# Mutating a minibinder against Cmr5

The target was the CRISPR type III-B/RAMP module-associated protein Cmr5 from a Myxococcales bacterium.

Target sequence: MTGETIIAQLRPLRRELVLAAEEVIKYQGKMPERTQFSRLLNLCAEASCSEELENYLRYQAGRKGSNWKPEFVRKVIDGVSSVLNRLPQATDGTERDRLRVEAWRLYATYLRRSHIWREETTKRAKQGKPR

Starting binder: QYERMKYIFENARSARRLARLVLQGYDEVPFEDLRDIARDAARAAEERGEEGKARFAREFREAAERILAGEETEEGLDRVIRRAIRSQ

Modelled complex:
């Protein structure tokens, strides 16, 4: 399966992936910091299937001291899963895995961007600056 | 993962190399184990006169202990690692 086929199949879902990521980043409880989101993005580039990424996040949710708290991990996984459920049925497992991993990579990119923006907006509010 | 992390701490040739290898895999090892591995490595590095490695291992152990006590986040540990990568 080629990169162009993956791009074409994901193109109609990119808005949904952005919106899901932005909604997740509105979470008001404890969430990871910039480094943890960057690490997730790097894992997406290396993963063979989306299940590896879910397993990593659930492991982190159980790891004492981790900033990946269970409630937030659930929201992250649920957010992307709602979009992934809209993908067409794959004809083989390799195609399925490549599509889902690439969707996760885009989603992780959008999570990281949204997190950076939230950090900057929070800093400006603390400095008394509008917006 | 424990055994690989222990091997890395025991055998890396410099603090910089140690930090690079640790950065790749420390999130796969419980912080309790990381603390214990770093403690043993700091002691061994001190005995060998490997000052750079000893310092990194001590700082790493201390950050892991603060994380376990709820006094530090993983970001603090990442700073220890990245500082060692940059310093030489």
């Amino acid at each position: 399966m080629t990169g162009e086929t993956i791009i074409a199949q994901l193109r109609p879902l990119r808005r949904e992936l952005v919106l899901a990521a932005e909604e997740v980043i509105k979470y008001q409880g404890k969430m990871p910091e910039r480094t943890q989101f960057s690490r997730l993005l790097n894992l997406c580039a290396e993963a063979s299937c989306s299940e590896e990424l879910e397993n990593y996040l659930r492991y982190q949710a159980g790891r004492k001291g981790s900033n990946w708290k269970p409630e937030f991990v659930r929201k992250v996984i649920d957010g992307v899963s709602s979009v992934l459920n809209r993908l067409p049925q794959a004809t083989d497992g390799t195609e399925r895995d490549r599509l889902r991993v690439e969707a996760w990579r885009l989603y992780a990119t959008y999570l990281r961007r949204s997190h950076i923006w939230r950090e900057e907006t929070t800093k400006r509010a603390k400095q008394g600056k509008p917006r | 993962q424990y055994e690989r992390m222990k091997y890395i701490f025991e055998n890396a040739r410099s603090a910089r190399r140690l930090a690079r290898l640790v950065l790749q895999g420390y999130d796969e090892v419980p912080f309790e184990d990381l603390r214990d591995i770093a403690r043993d490595a700091a002691r061994a590095a001190e005995e060998r006169g490997e000052e750079g490695k000893a310092r990194f291992a001590r700082e790493f152990r201390e950050a892991a202990e603060r994380i376990l006590a709820g006094e530090e986040t993983e970001e603090g540990l990442d700073r220890v690692i990245r500082r060692a990568i940059r310093s030489q």

All structures and binding effects here were computed, and none was tested by experiment.

## 1. E75S

E75S came out far ahead of the starting design in the prediction. In the binder's fifth helix, Glu75 had hydrogen-bonded to the target's Thr35 but lay against the like-charged Glu33. Serine instead hydrogen-bonded to the target's Glu33 and Asn67, probably turning a repulsion into an attraction. Neighboring binder residues gained hydrogen bonds while losing some packing. This mutant became the reference.

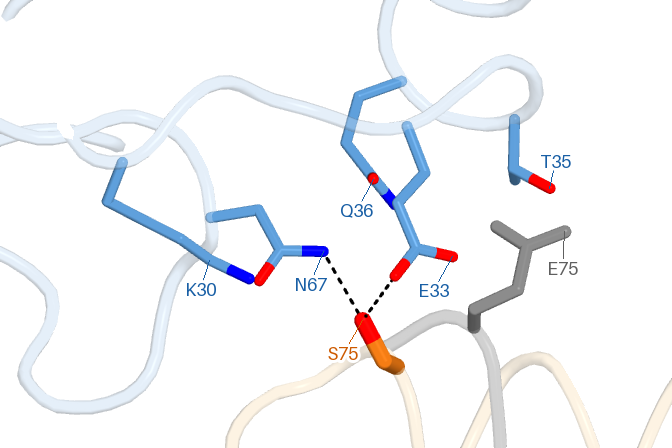
E75S, with the old side chain gray, the new one orange, and target residues including Glu33, Thr35 and Asn67 blue. Each close-up shows one of several predicted models, with close polar atoms joined by dashes; only those that persist from model to model count as bonds in the text.

## 2. D27E

Computed binding went down sharply with D27E. The binder's loop residue Asp27 had formed a salt bridge with the target's Arg39 and hydrogen-bonded to Tyr56. Glutamate kept these and added bonds to the target's Gln36 and Arg63, but no longer rested against Tyr56. The longer side chain may have fitted poorly, though the contacts hardly explained so large a drop.

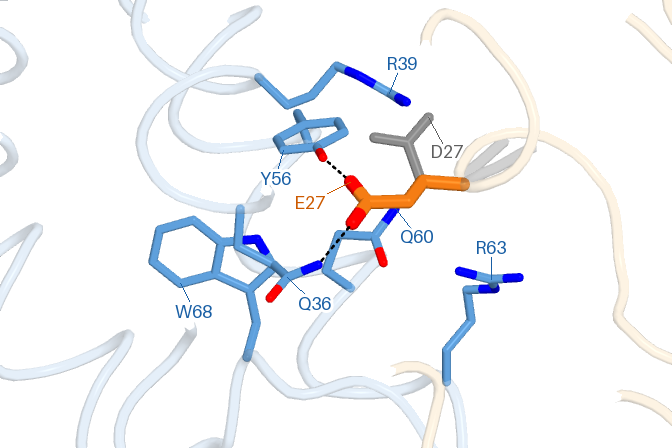
D27E beside the target's Gln36, Arg39, Tyr56, Gln60 and Arg63.

## 3. L23N

L23N left the prediction essentially unchanged. Leu23, in the binder's second helix, had only grazed the target's Thr35, whereas asparagine hydrogen-bonded to Arg39. That arginine gained some binder partners but lost Gln24 and Asp27, suggesting an even exchange. The reference stayed the same.

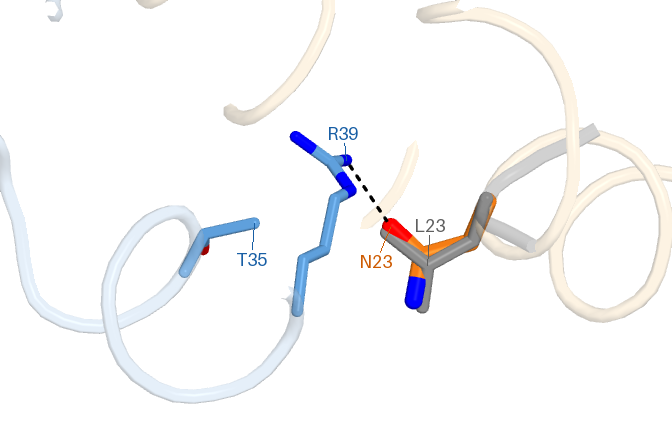
L23N with the target's Thr35 and Arg39.

## 4. P30L

The calculation strongly disfavored P30L. The binder's Pro30 had made little contact beyond brushing the target's Tyr59, yet the mutant could not be placed reliably on the target. Proline restricts the backbone, so it may have held this binding loop in shape.

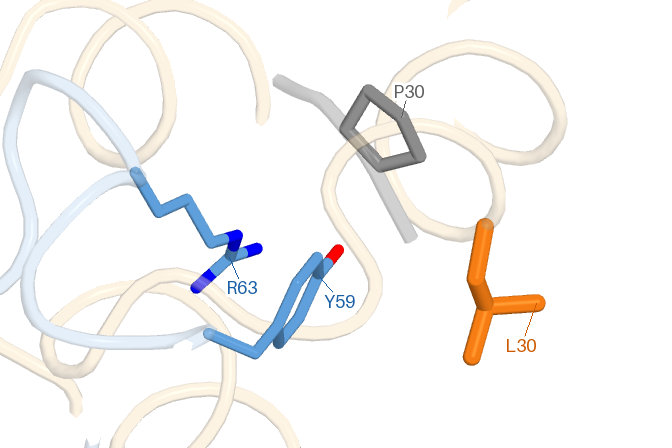
P30L laid onto the earlier design's pose, near the target's Tyr59 and Arg63.

## 5. I67W

I67W was much less likely to bind, by the model. Ile67, in the binder's fourth helix, had sat just within reach of the target's Lys64 and Gly65. With tryptophan, no dependable binding arrangement emerged, perhaps because the large ring did not fit.

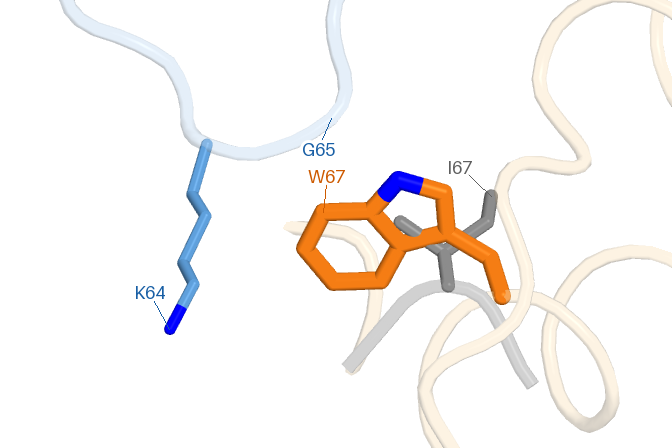
I67W next to the target's Lys64 and Gly65.

## 6. D78L

D78L was predicted to stabilize the complex. Asp78, a helical turn from the binder's Ser75, had touched the target's Thr35 and hydrogen-bonded to Gln36, but also placed a negative charge near Glu33. Leucine lay against the target's Glu33 and Gln36. Charge relief and nonpolar contact probably outweighed the hydrogen bonds lost here and elsewhere. The reference now carried E75S and D78L.

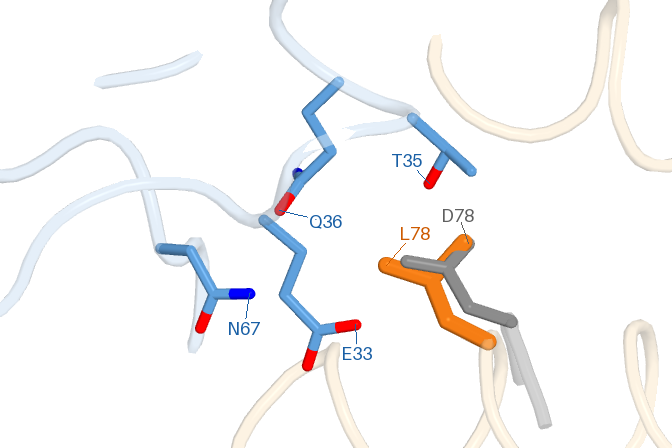
D78L among the target's Glu33, Thr35 and Gln36.

## 7. D27N

D27N fell behind the reference in the prediction. Asparagine kept the binder's backbone hydrogen bond to the target's Gln60, but lost the salt bridge to Arg39 and the contacts with Tyr56. Together with D27E, this suggested that the position needed both the charge and the short reach of aspartate.

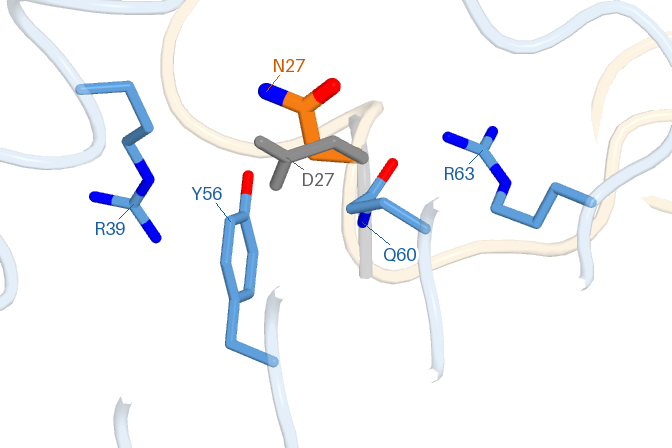
D27N with the target's Arg39, Tyr56 and Gln60.

## 8. L78E

With L78E, computed binding dropped steeply. Like leucine, the binder's new glutamate lay against the target's Glu33 and Gln36, and it even added a hydrogen bond to Thr35. However, it returned a negative charge to the vicinity of Glu33, a plausible reason why both acids trailed leucine here.

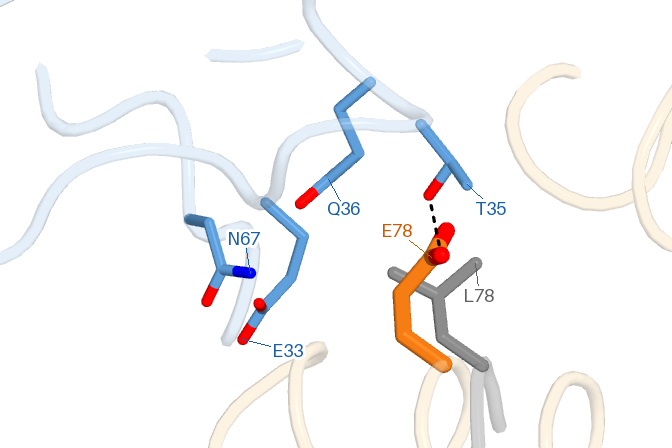
L78E beside the target's Glu33, Thr35 and Gln36.

## 9. E28Y

E28Y was disfavored by the calculation. In the reference, the binder's loop residue Glu28 had formed a salt bridge with the target's Arg39. Tyrosine gave this up for contact with the target's Tyr56 and a backbone hydrogen bond to Tyr59, which apparently did not repay the lost charge pairing.

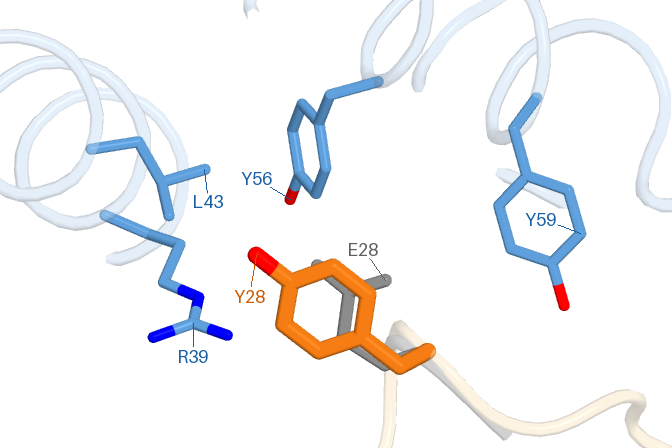
E28Y near the target's Arg39, Tyr56 and Tyr59.

## 10. F31E

F31E was predicted to destabilize the complex severely. Phe31, in the binder's third helix, had rested against the target's Arg63 and Gly65. Although glutamate might in principle pair with arginine, the model found no convincing placement for the mutant. The ring's broad surface seemed more useful here than an opposite charge.

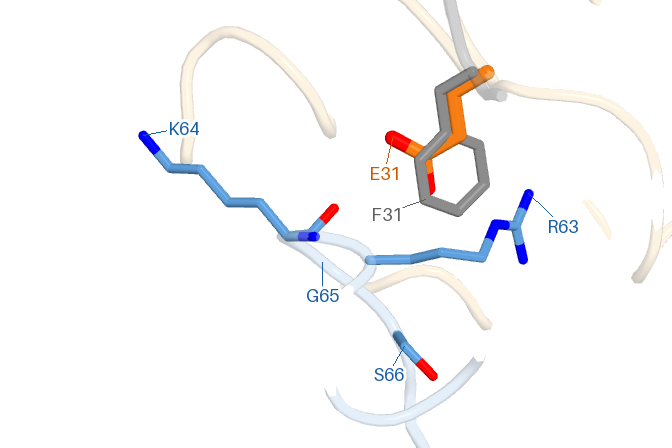
F31E superposed on the earlier design's pose, beside the target's Arg63 and Gly65.

## 11. E74D

E74D came out level with the reference in the prediction and was not kept. In the binder's fifth helix, Glu74 had contacted the target's Gln36 and its loop from Arg63 to Asn67. The shorter aspartate lost the salt bridge to Arg63 and the hydrogen bond to Ser66, but gained another to Asn67 and kept the rest. That particular salt bridge therefore appeared dispensable.

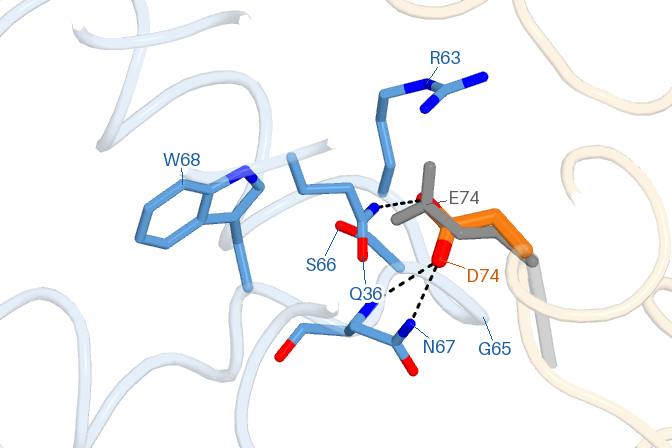
E74D with the target's Gln36, Arg63, Gly65, Ser66 and Asn67.

## 12. I67Q

Computed binding held steady with I67Q. Where isoleucine had made only glancing contact, glutamine hydrogen-bonded to the backbone of the target's Lys64 and leaned on Gly65. Elsewhere, the target's Arg63 gained bonds to the binder's backbone but lost its salt bridge with the binder's Glu74. The position seemed to accept a slim polar residue more readily than bulky tryptophan. The reference retained isoleucine.

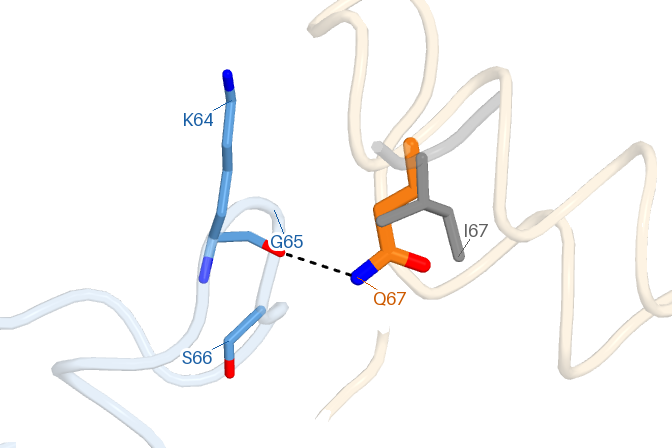
I67Q next to the target's Lys64, Gly65 and Ser66.

## 13. V29I

The calculation showed no clear preference for V29I, and valine stayed. This binder loop position hydrogen-bonded to the target's Arg63 through its backbone, which isoleucine could do equally well.

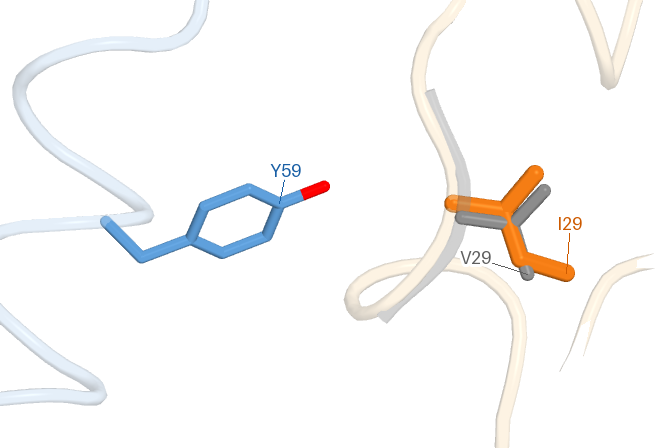
V29I near the target's Tyr59.

## 14. Q24N

Q24N was about as likely to bind as the reference, by the model, and was not carried forward. Gln24, in the binder's second helix, had used its backbone to hydrogen-bond to the target's Arg39. Shortening the side chain left that bond intact.

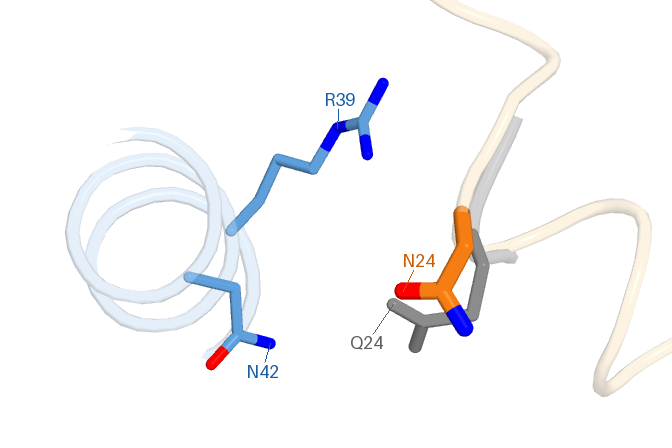
Q24N with the target's Arg39 and Asn42.

## 15. F31Y

Computed binding went up with F31Y. Tyrosine kept a ring against the target's Arg63, though it lost contact with Gly65 and its hydroxyl made no hydrogen bond to the target. The binder's Tyr26, Asp27 and Ile67 gained contacts with the target's Arg63, Gln60 and Lys64, respectively. Meanwhile, the binder's Thr73 and Glu74 lost polar contacts, including the salt bridge to Arg63. The benefit may have come from this resettling. F31Y joined E75S and D78L in the reference.

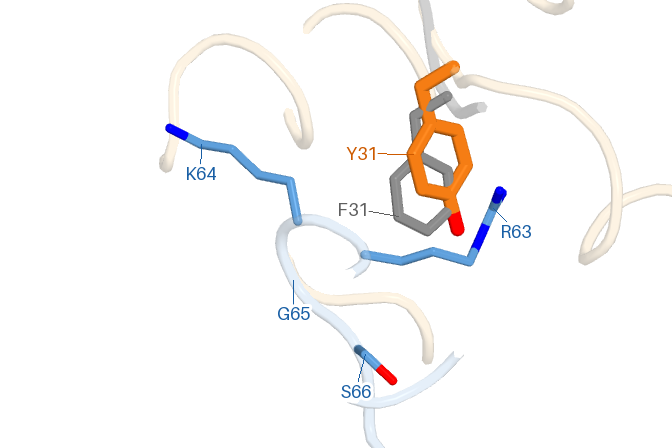
F31Y beside the target's Arg63, Lys64 and Gly65.

## 16. E74Q

E74Q came out far behind in the prediction. Glutamine reproduced glutamate's contacts with the target's Gln36, Gly65, Ser66 and Asn67, so these did not explain the loss. The binder's Tyr31 gained contact with the target's Lys64, while its Tyr26 and Ser75 lost hydrogen bonds. Since aspartate had been tolerated earlier, negative charge near this basic target loop probably mattered even without a direct salt bridge.

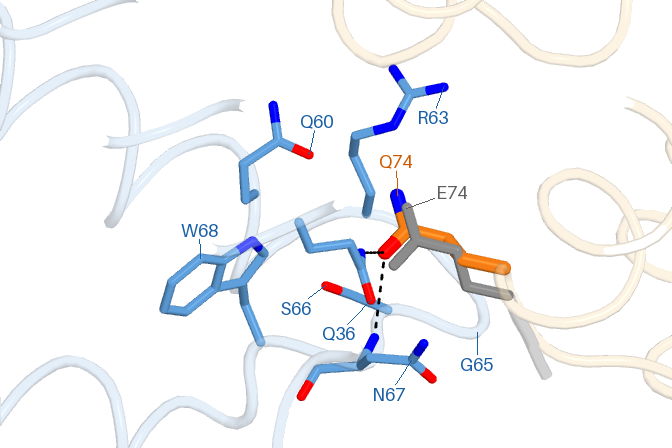
E74Q among the target's Gln36, Arg63, Gly65, Ser66 and Asn67.

## 17. E72F

E72F made no appreciable difference to computed binding and was not kept. At this binder loop position, glutamate and phenylalanine alike only skimmed the target's Gly65, probably leaving the ring little to engage.

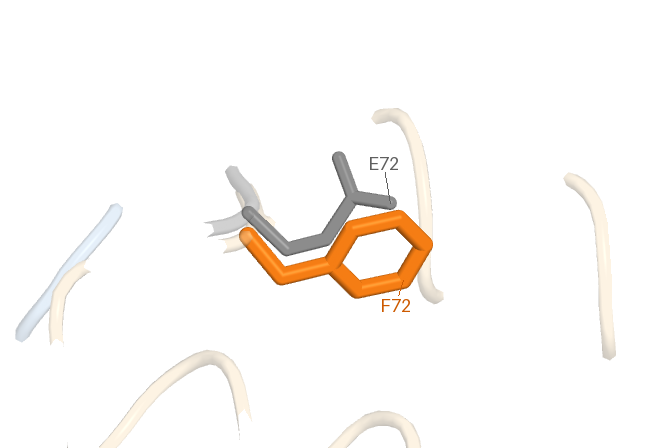
E72F, with no target residue close enough to be drawn.

## The final design and what Cmr5 wants

The best design combined F31Y, E75S and D78L. It came out far ahead of the start in the prediction, with a confidently modeled interface.

Final binder: QYERMKYIFENARSARRLARLVLQGYDEVPYEDLRDIARDAARAAEERGEEGKARFAREFREAAERILAGEETESGLLRVIRRAIRSQ

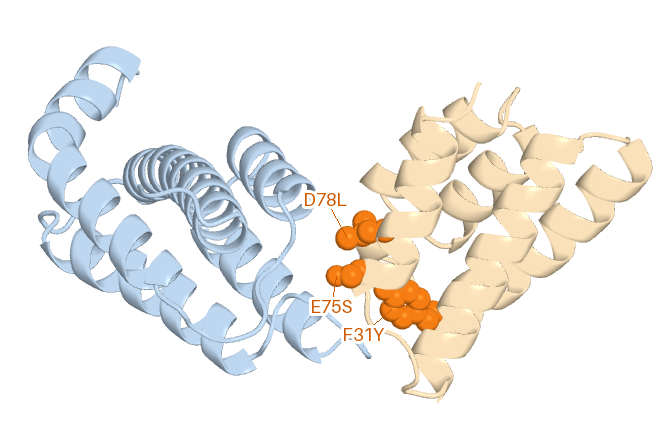
The whole final complex, with the target pale blue, the binder pale orange, and side chains that differ from the start as orange spheres.

The predictions favored matching charge to each patch of the target. Around the target's Arg39, they favored acidic residues at binder positions 27 and 28, specifically aspartate at 27, which also contacted the target's Tyr56 and Gln60. Near the target's Glu33, they favored uncharged residues: a small hydrogen-bonding serine at binder position 75 and a nonpolar leucine at 78.

Along the target loop from Arg63 to Asn67, the predictions favored an aromatic ring at binder position 31, preferably tyrosine, and an acid of either length at 74. Binder positions 24 and 29 bonded through the backbone and tolerated conservative mutations, while the mutations tried at 23 and 72 offered no gain.

The calculations argued against acids at binder positions 31, 75 and 78, removing the charge at 27, 28 or 74, lengthening Asp27, replacing Pro30 with leucine, and putting tryptophan at 67. Extra hydrogen bonds alone were a poor guide to predicted binding when charge or fit was unsuitable.